# Side-chain edits in a minibinder against RuvC

The starting design is a 75-residue minibinder with three helices, modelled against the crossover junction endodeoxyribonuclease RuvC from the Parcubacteria group. All structures and binding effects described here are computed, not measured.

Target sequence: MKVLGIDPGIERLGWALVESGQKKFRYIDSGTKKTLKSEPIEKRLLDINNFLEGLIKKEKPDVLSIEKVFFSKNVKTALIIGEVRGVALMLSSKYNLKLLEFGPAEIKLAIAGYGGADKKSVHNMLKLTVSLPDKKFLDDETDAIAIACCGVIHSGALQMR

Starting binder: NEPLFRRVHKRLGKRLKGIKDPEDQLFYIDIVADAHRVIDELLAQGYSDDEAVDRATEIEVARFRRMQREYRARQ

The predicted pose of the binder on its target:
């Protein structure tokens, strides 16, 4: 079971590929996809589409796991994130990926056992449960790894023994 | 069984809230992952959705507490 986790954003989109393992989640790859602020929104969305489509074709995940848009006072940001999410959702249908969507509290509950956990607690649990390489991860990468692991847990593919 | 799993997962979080010890957090991940298996077994035995959620929750809480006791006994 291979899961593509997406932390949606227009300037920076976090992504991670994680697979179910016997005692840990198996890390495959992660990164941050950036787009140019100077380009119009439709070109930025196409750039994200082309990147995610290439990743899906190369890695052939079974599941796309994505964070829901969190309701906030910043309506502009929420709308733009929704547009980015729309690209990912369309690709999940195009490539027949199982789609799982999670709110922030669900991700924290899955990884740290507490929906109100802070990012440090989530990151520490990722270090314990994922075969992470020895490198510094950007916040967008760490968030995407957590989203991907939440998708593994919810898909029923994790074997802890 | 993803909808039933989400119901069990939420209940496990409420029953076991405030886990701070790394070993307890690992036990928590174990029981959450195992809940899929327990739900499937209960449904195969003919339990309703609600009964399967209730029983799976109690089974996994009991497993968590047993793992806690066994770990602490070795410290």
């Amino acid at each position: 079971m291979k899961v593509l986790g997406i932390d949606p954003g227009i300037e920076r989109l976090g992504w991670a590929l994680v697979e179910s393992g016997q005692k840990k989640f198996r890390y495959i790859d992660s990164g941050t996809k950036k787009t140019l602020k100077s380009e119009p929104i439709e070109k930025r969305l196409l750039d994200i589409n082309n990147f995610l489509e290439g990743l899906i074709k190369k890695e052939k995940p079974d599941v796309l796991s994505i964070e829901k848009v969190f309701f906030s006072k910043n309506v502009k940001t929420a709308l733009i994130i929704g547009e980015v999410r729309g690209v990912a959702l369309m690709l999940s249908s195009k490539y027949n990926l199982k789609l799982l969507e999670f709110g922030p509290a669900e991700i924290k509950l899955a990884i740290a056992g507490y929906g109100g956990a802070d990012k440090k607690s989530v990151h520490n649990m990722l270090k314990l449960t994922v075969s992470l390489p020895d490198k510094k991860f950007l916040d967008d990468e760490t968030d995407a790894i957590a989203i991907a692991c939440c998708g593994v847990i919810h898909s029923g593919a994790l074997q802890m023994r | 069984n993803e909808p039933l799993f989400r119901r069990v997962h939420k209940r496990l979080g409420k029953r076991l809230k405030g886990i701070k010890d790394p070993e307890d957090q690992l036990f928590y991940i174990d029981i959450v992952a195992d809940a899929h298996r327990v739900i499937d077994e209960l449904l195969a035995q003919g339990y309703s959705d609600d009964e399967a959620v209730d029983r799976a929750t109690e089974i996994e809480v009991a497993r968590f507490r047993r793992m806690q006791r066994e770990y602490r006994a070795r410290q």

Binder helix 1 lies against target Glu106, Leu109, Ala110 and His154. Helix 2 spans target Ala112, Gly113, Met125 and Ile153, along with the loop carrying Leu158 and Met160. On helix 3, binder Arg63 sits near the like charge of target Arg161. Each round edits the reference, meaning the best design so far, and is compared with it.

## Round 1

Gly13Ile/Arg63Asp is predicted to be deleterious. Binder Gly13 only grazes target Leu109, and isoleucine may crowd it. Aspartate at 63 should relieve repulsion from target Arg161, but the variant has no reliable pose in which to check either idea.

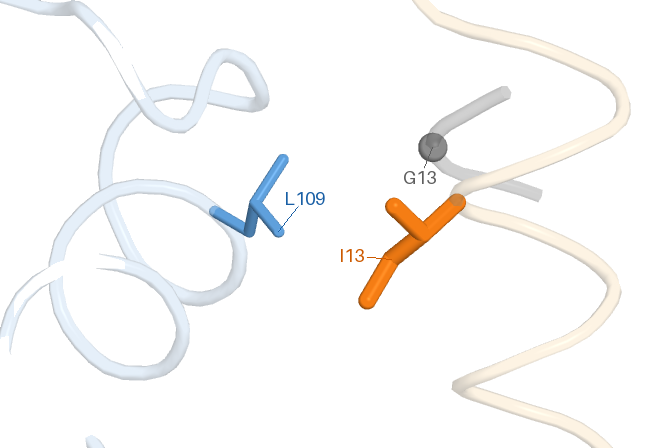
Gly13Ile beside target Leu109, with the old side chain gray, the new one orange and target residues blue. In every panel, a dashed line is a polar contact in that particular model; the discussion ignores those that don't recur across predictions.

## Round 2

With Arg6Lys/Gln25Arg/Ile29Glu, predicted affinity falls, and the binder's placement becomes uncertain. Binder Arg6 forms a salt bridge with target Glu106 and hydrogen-bonds to the Glu101 backbone, a combination lysine may struggle to reproduce. The other edits risk Gln25's bond to the target Ala112 backbone and put a charge where Ile29 meets target Met160.

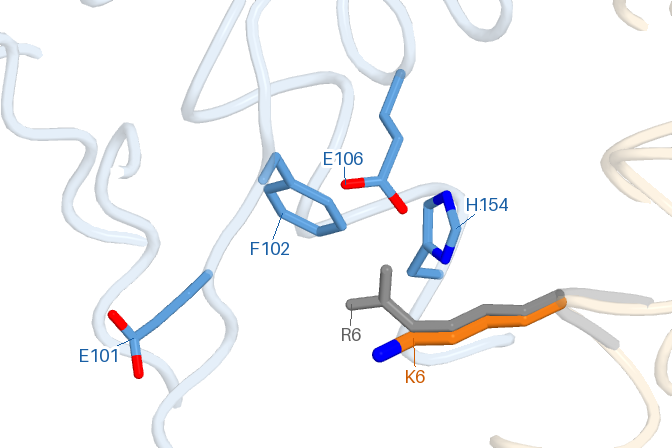
Arg6Lys laid onto the earlier pose, with target Glu101, Phe102, Glu106 and His154.

## Round 3

Phe5Met/Val32Trp is predicted to diminish binding. Methionine removes the ring that rests on target Ile153 and His154, while tryptophan adds bulk where binder Val32 just brushes Ile153. Either could spoil the fit, and no dependable pose emerges.

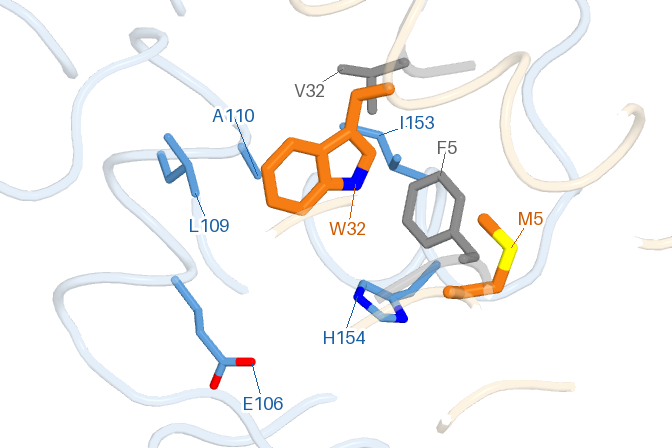
Val32Trp and Phe5Met near target Glu106, Leu109, Ala110, Ile153 and His154.

## Round 4

The Gln45Ala variant is a poorer predicted binder and cannot be placed with confidence. Gln45, on binder helix 2, has no lasting contact with the target, so the contacts do not explain this.

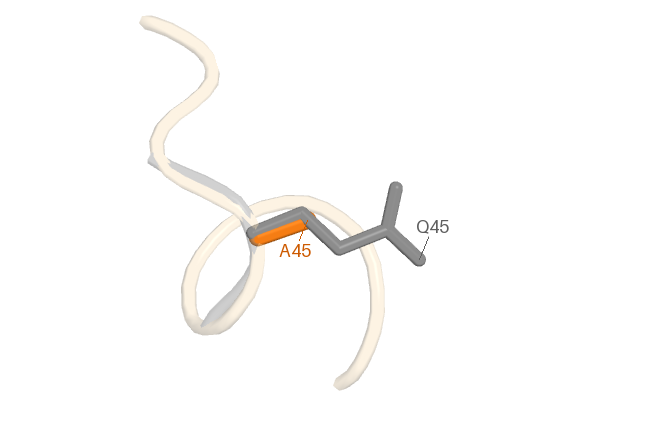
Gln45Ala laid onto the earlier pose, with no target residue close enough to draw.

## Round 5

Arg6Tyr/Lys10Leu/Gln25Asn is predicted to be roughly neutral, and the starting design remains the reference. The pose changes. Binder Tyr6 gives up arginine's salt bridge but packs against target Phe25, Ala110 and Ile153 and hydrogen-bonds to the Ala110 backbone. Binder Asn25 bonds to target Tyr114 instead of Ala112, and the light touch at position 10 moves from target Leu109 to Ala110. Gains and losses apparently balance.

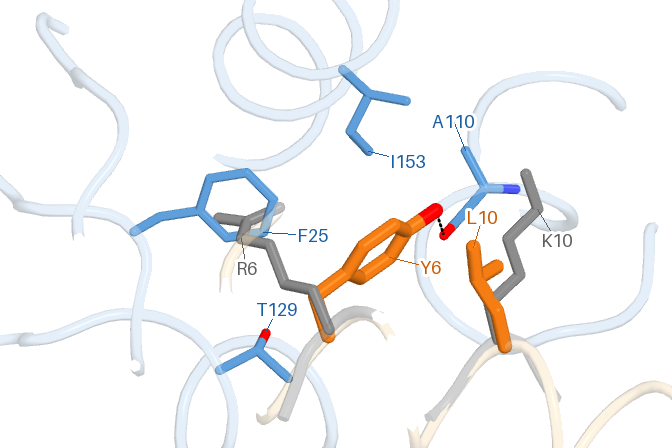
Arg6Tyr and Lys10Leu, with the old binder laid onto the new pose, near target Phe25, Ala110, Thr129 and Ile153.

## Round 6

The Phe5Val/Leu26Phe variant is predicted to bind more weakly, with no settled pose. Valine may be too short to cover target Ile153 and His154. Binder Leu26 skims target Met125, Leu128 and Thr129, where a rigid ring may not fit.

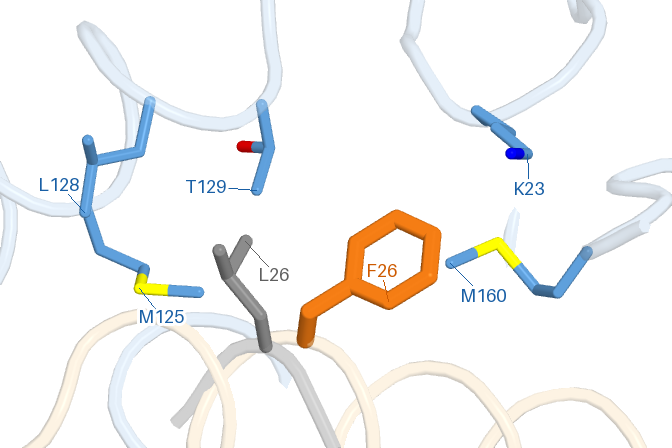
Leu26Phe near target Lys23, Met125, Leu128, Thr129 and Met160.

## Round 7

Predicted affinity falls with Tyr28Asp/Ala33Arg, and the pose is unresolved. Binder Tyr28 lies against target Leu109 and Gly113 and hydrogen-bonds to the Leu109 backbone, while Ala33 meets target Leu158. Both edits bring charge to largely nonpolar contacts, which is probably costly.

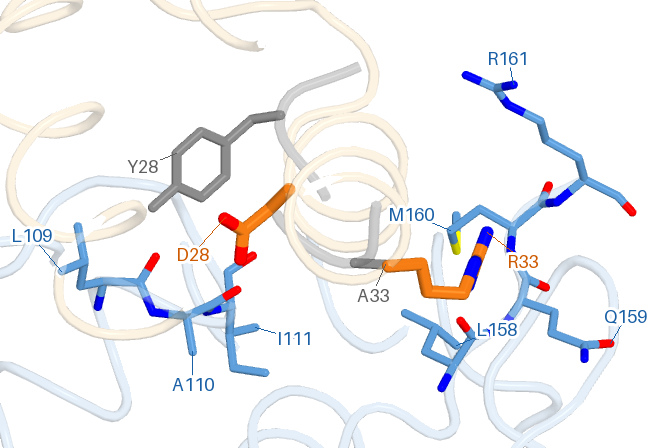
Ala33Arg and Tyr28Asp laid onto the earlier pose, near target Leu109, Ala110, Ile111 and residues 158–161.

## Round 8

Glu2Leu/Lys17Pro/Ile29Leu is predicted to boost binding greatly and becomes the reference. Whereas binder Ile29 touches target Met160, Leu29 nestles against Thr129, Ile153 and Leu158, suggesting that its different branching suits this mostly hydrophobic site. Binder Leu2 trades glutamate's hydrogen bond to target His154 for packing. Position 17, in a loop, has no steady target contact before or after, although proline may stiffen it.

The gain comes despite binder Phe5 leaving target Ile153, and binder His9 and Tyr28 losing their hydrogen bonds to target His154 and Leu109, respectively. No single edit can be credited.

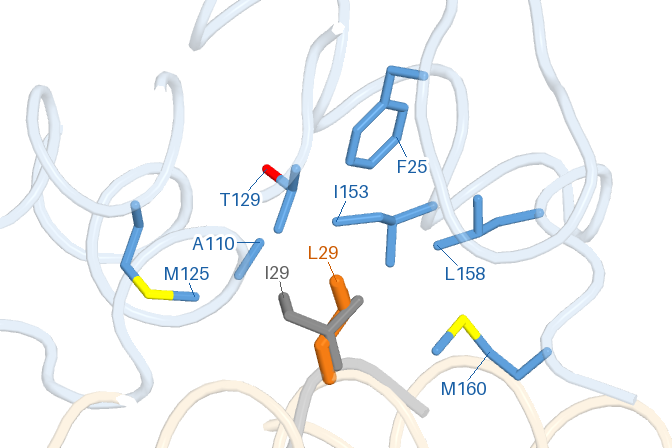
Ile29Leu among target Phe25, Ala110, Met125, Thr129, Ile153, Leu158 and Met160.

## Round 9

Phe5Asn/His9Arg/Arg63Met is predicted to be strongly deleterious, and no reliable pose is found. Binder helix 1 loses the rings that rest on target His154 (Phe5) and on Leu109 and Ala110 (His9). This may outweigh any relief from removing the positive charge near target Arg161.

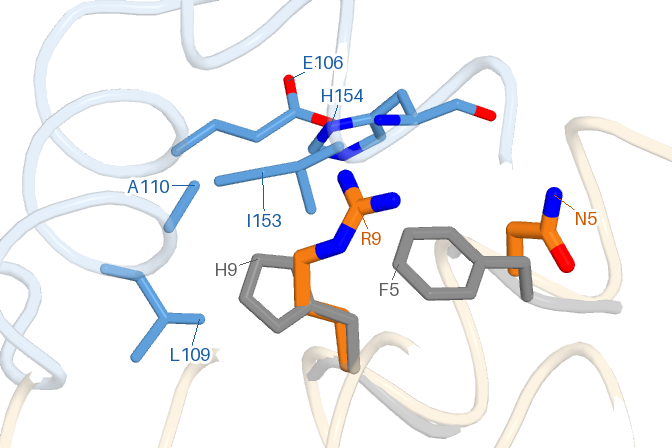
His9Arg and Phe5Asn laid onto the earlier pose, near target Glu106, Leu109, Ala110, Ile153 and His154.

## Round 10

Arg11Ala/Glu23Gln is predicted to be beneficial and is carried into the reference. Neither binder position holds a steady target contact before or after. An indirect effect is possible, such as alanine stabilizing helix 1, but the contacts offer no explanation.

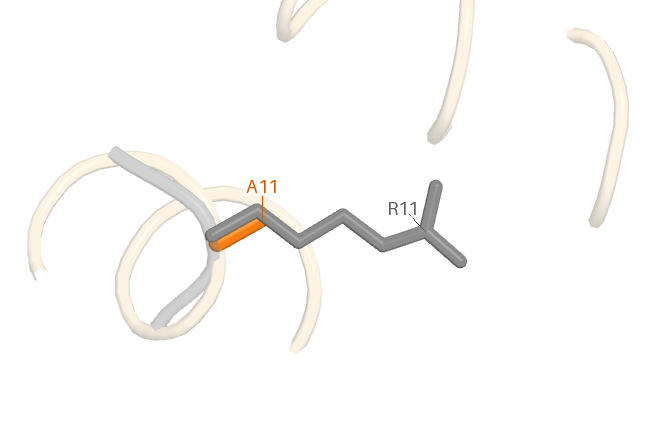
Arg11Ala, with no target residue close enough to draw.

## Round 11

With His9Asn/Leu29Gln, predicted affinity falls sharply and the placement is uncertain. Polar amides replace the binder side chains that cover target Leu109 and Ala110 (His9) and Thr129, Ile153 and Leu158 (Leu29). These surfaces probably offer few hydrogen bonds to repay burying an amide.

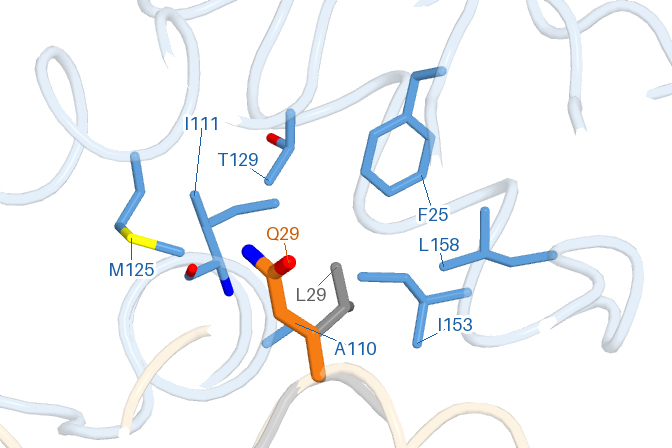
Leu29Gln laid onto the earlier pose, among target Phe25, Ala110, Ile111, Met125, Thr129, Ile153 and Leu158.

## Round 12

The Leu2Lys/Gln25Asn/Ala33Gly variant is a much poorer predicted binder, lacking a dependable pose. Lysine puts a charge near target His154, and glycine removes the methyl group touching target Leu158. Asparagine may fall short of the target Ala112 backbone, though its presence in the neutral round 5 cautions against blaming it alone.

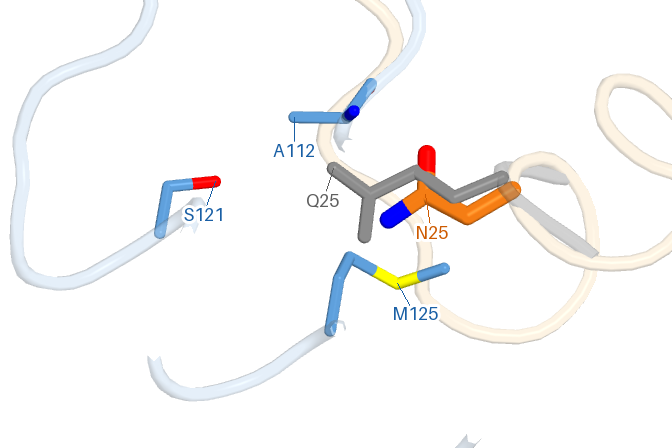
Gln25Asn laid onto the earlier pose, beside target Ala112, Ser121 and Met125.

## Round 13

Asp30Asn is predicted to diminish binding severely. Yet binder Asn30 keeps aspartate's packing against target Met160 and adds a hydrogen bond to its backbone, while binder Arg6 and Leu29 gain contacts with target His154 and Met160, respectively. These contacts do not account for the decline. One inference is that the negative charge matters near target Arg161, which binder Arg63 also approaches.

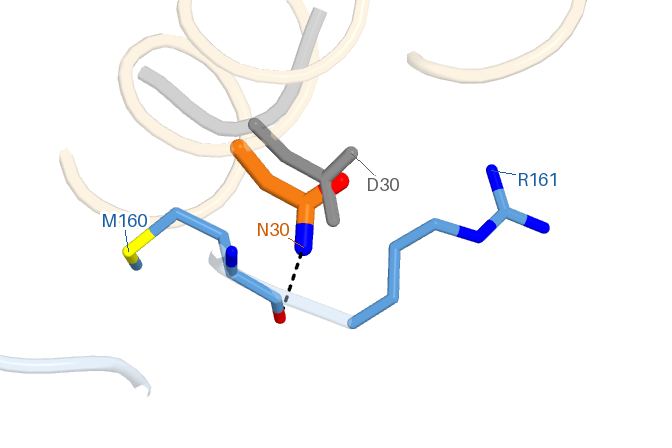
Asp30Asn beside target Met160 and Arg161.

## Round 14

The Phe5Tyr/Leu29Tyr/His36Gln variant is predicted to bind far more weakly, with an unresolved pose. Tyrosine may overfill binder Leu29's site, and at position 5 it adds a hydroxyl near target His154. Glutamine removes the binder His36 ring, which hydrogen-bonds to the target Ile153 backbone and lies against His154 and Gly156.

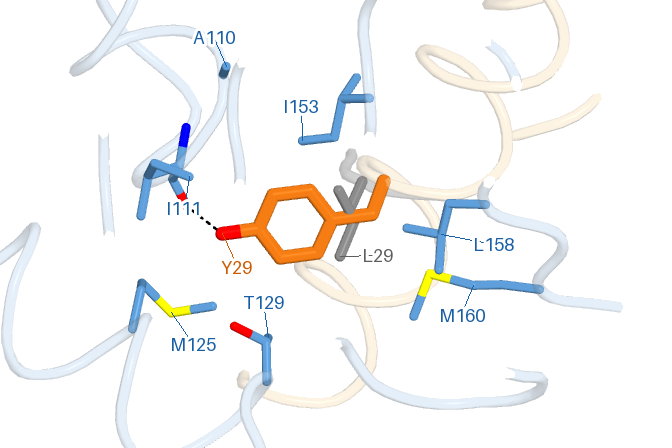
Leu29Tyr among target Ala110, Ile111, Met125, Thr129, Ile153, Leu158 and Met160.

## Round 15

Pro22His/Gln25Leu/Arg63Lys is predicted to be highly deleterious, leaving no trustworthy pose. Leucine cannot make binder Gln25's hydrogen bond to the target Ala112 backbone. Histidine adds bulk where binder Pro22 grazes target Met125 and Leu128, and lysine retains the like charge near target Arg161.

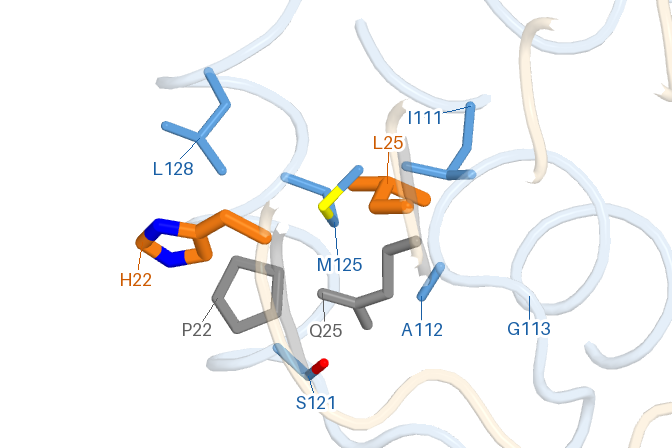
Gln25Leu and Pro22His laid onto the earlier pose, near target Ile111, Ala112, Gly113, Ser121, Met125 and Leu128.

## Round 16

With Tyr28Phe, predicted affinity rises substantially, and the edit is kept. The binder's ring lies against target Leu109 and Gly113 both before and after. Tyrosine's hydrogen bond to the Leu109 backbone has been absent since round 8, so removing the hydroxyl plausibly avoids burying an unpaired polar group.

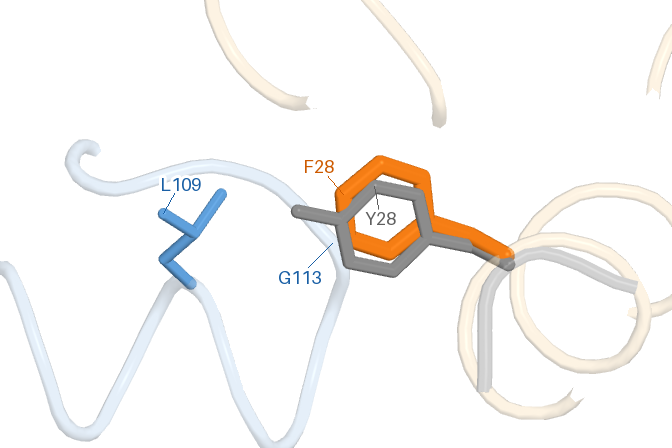
Tyr28Phe beside target Leu109 and Gly113.

## The final design and what the target favors

The best design carries Glu2Leu/Arg11Ala/Lys17Pro/Glu23Gln/Tyr28Phe/Ile29Leu. It has a confidently modelled interface and is predicted to bind far more tightly than the start.

Final binder: NLPLFRRVHKALGKRLPGIKDPQDQLFFLDIVADAHRVIDELLAQGYSDDEAVDRATEIEVARFRRMQREYRARQ

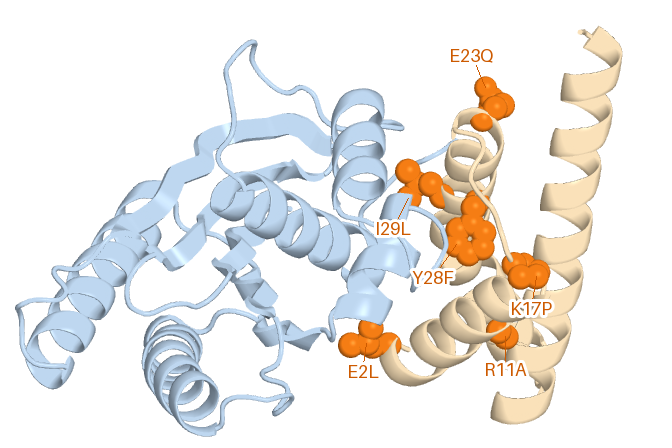
The final complex, with the target pale blue, the binder pale orange and side chains that differ from the start as orange spheres.

The predictions favor a closely fitted nonpolar center on binder helix 2: phenylalanine at 28 against target Leu109 and Gly113, leucine at 29 against Thr129, Ile153 and Leu158, and a small alanine at 33 beside Leu158. Binder Leu26 adds packing against target Met125. Binder Leu2, Phe5 and His36 gather around target His154, while binder His9 covers target Leu109 and Ala110.

The favored polar groups have definite partners. Binder Arg6 engages target Glu106 and the Glu101 backbone, Gln25 bonds to target Ser121 and the Ala112 backbone, and His36 bonds to the target Ile153 backbone. Binder Asp34 forms a salt bridge with target Arg161, and nearby position 30 favors aspartate over asparagine. Binder Arg37 and Arg63 still sit near that positive charge, and no round tests changing either alone.

The predictions argue against neutralizing Asp30 or keeping an unpaired hydroxyl at 28. More tentatively, because those edits come in groups, they disfavor charge at binder positions 28, 29 and 33, a polar or oversized residue at 29, and replacing Phe5 or His9.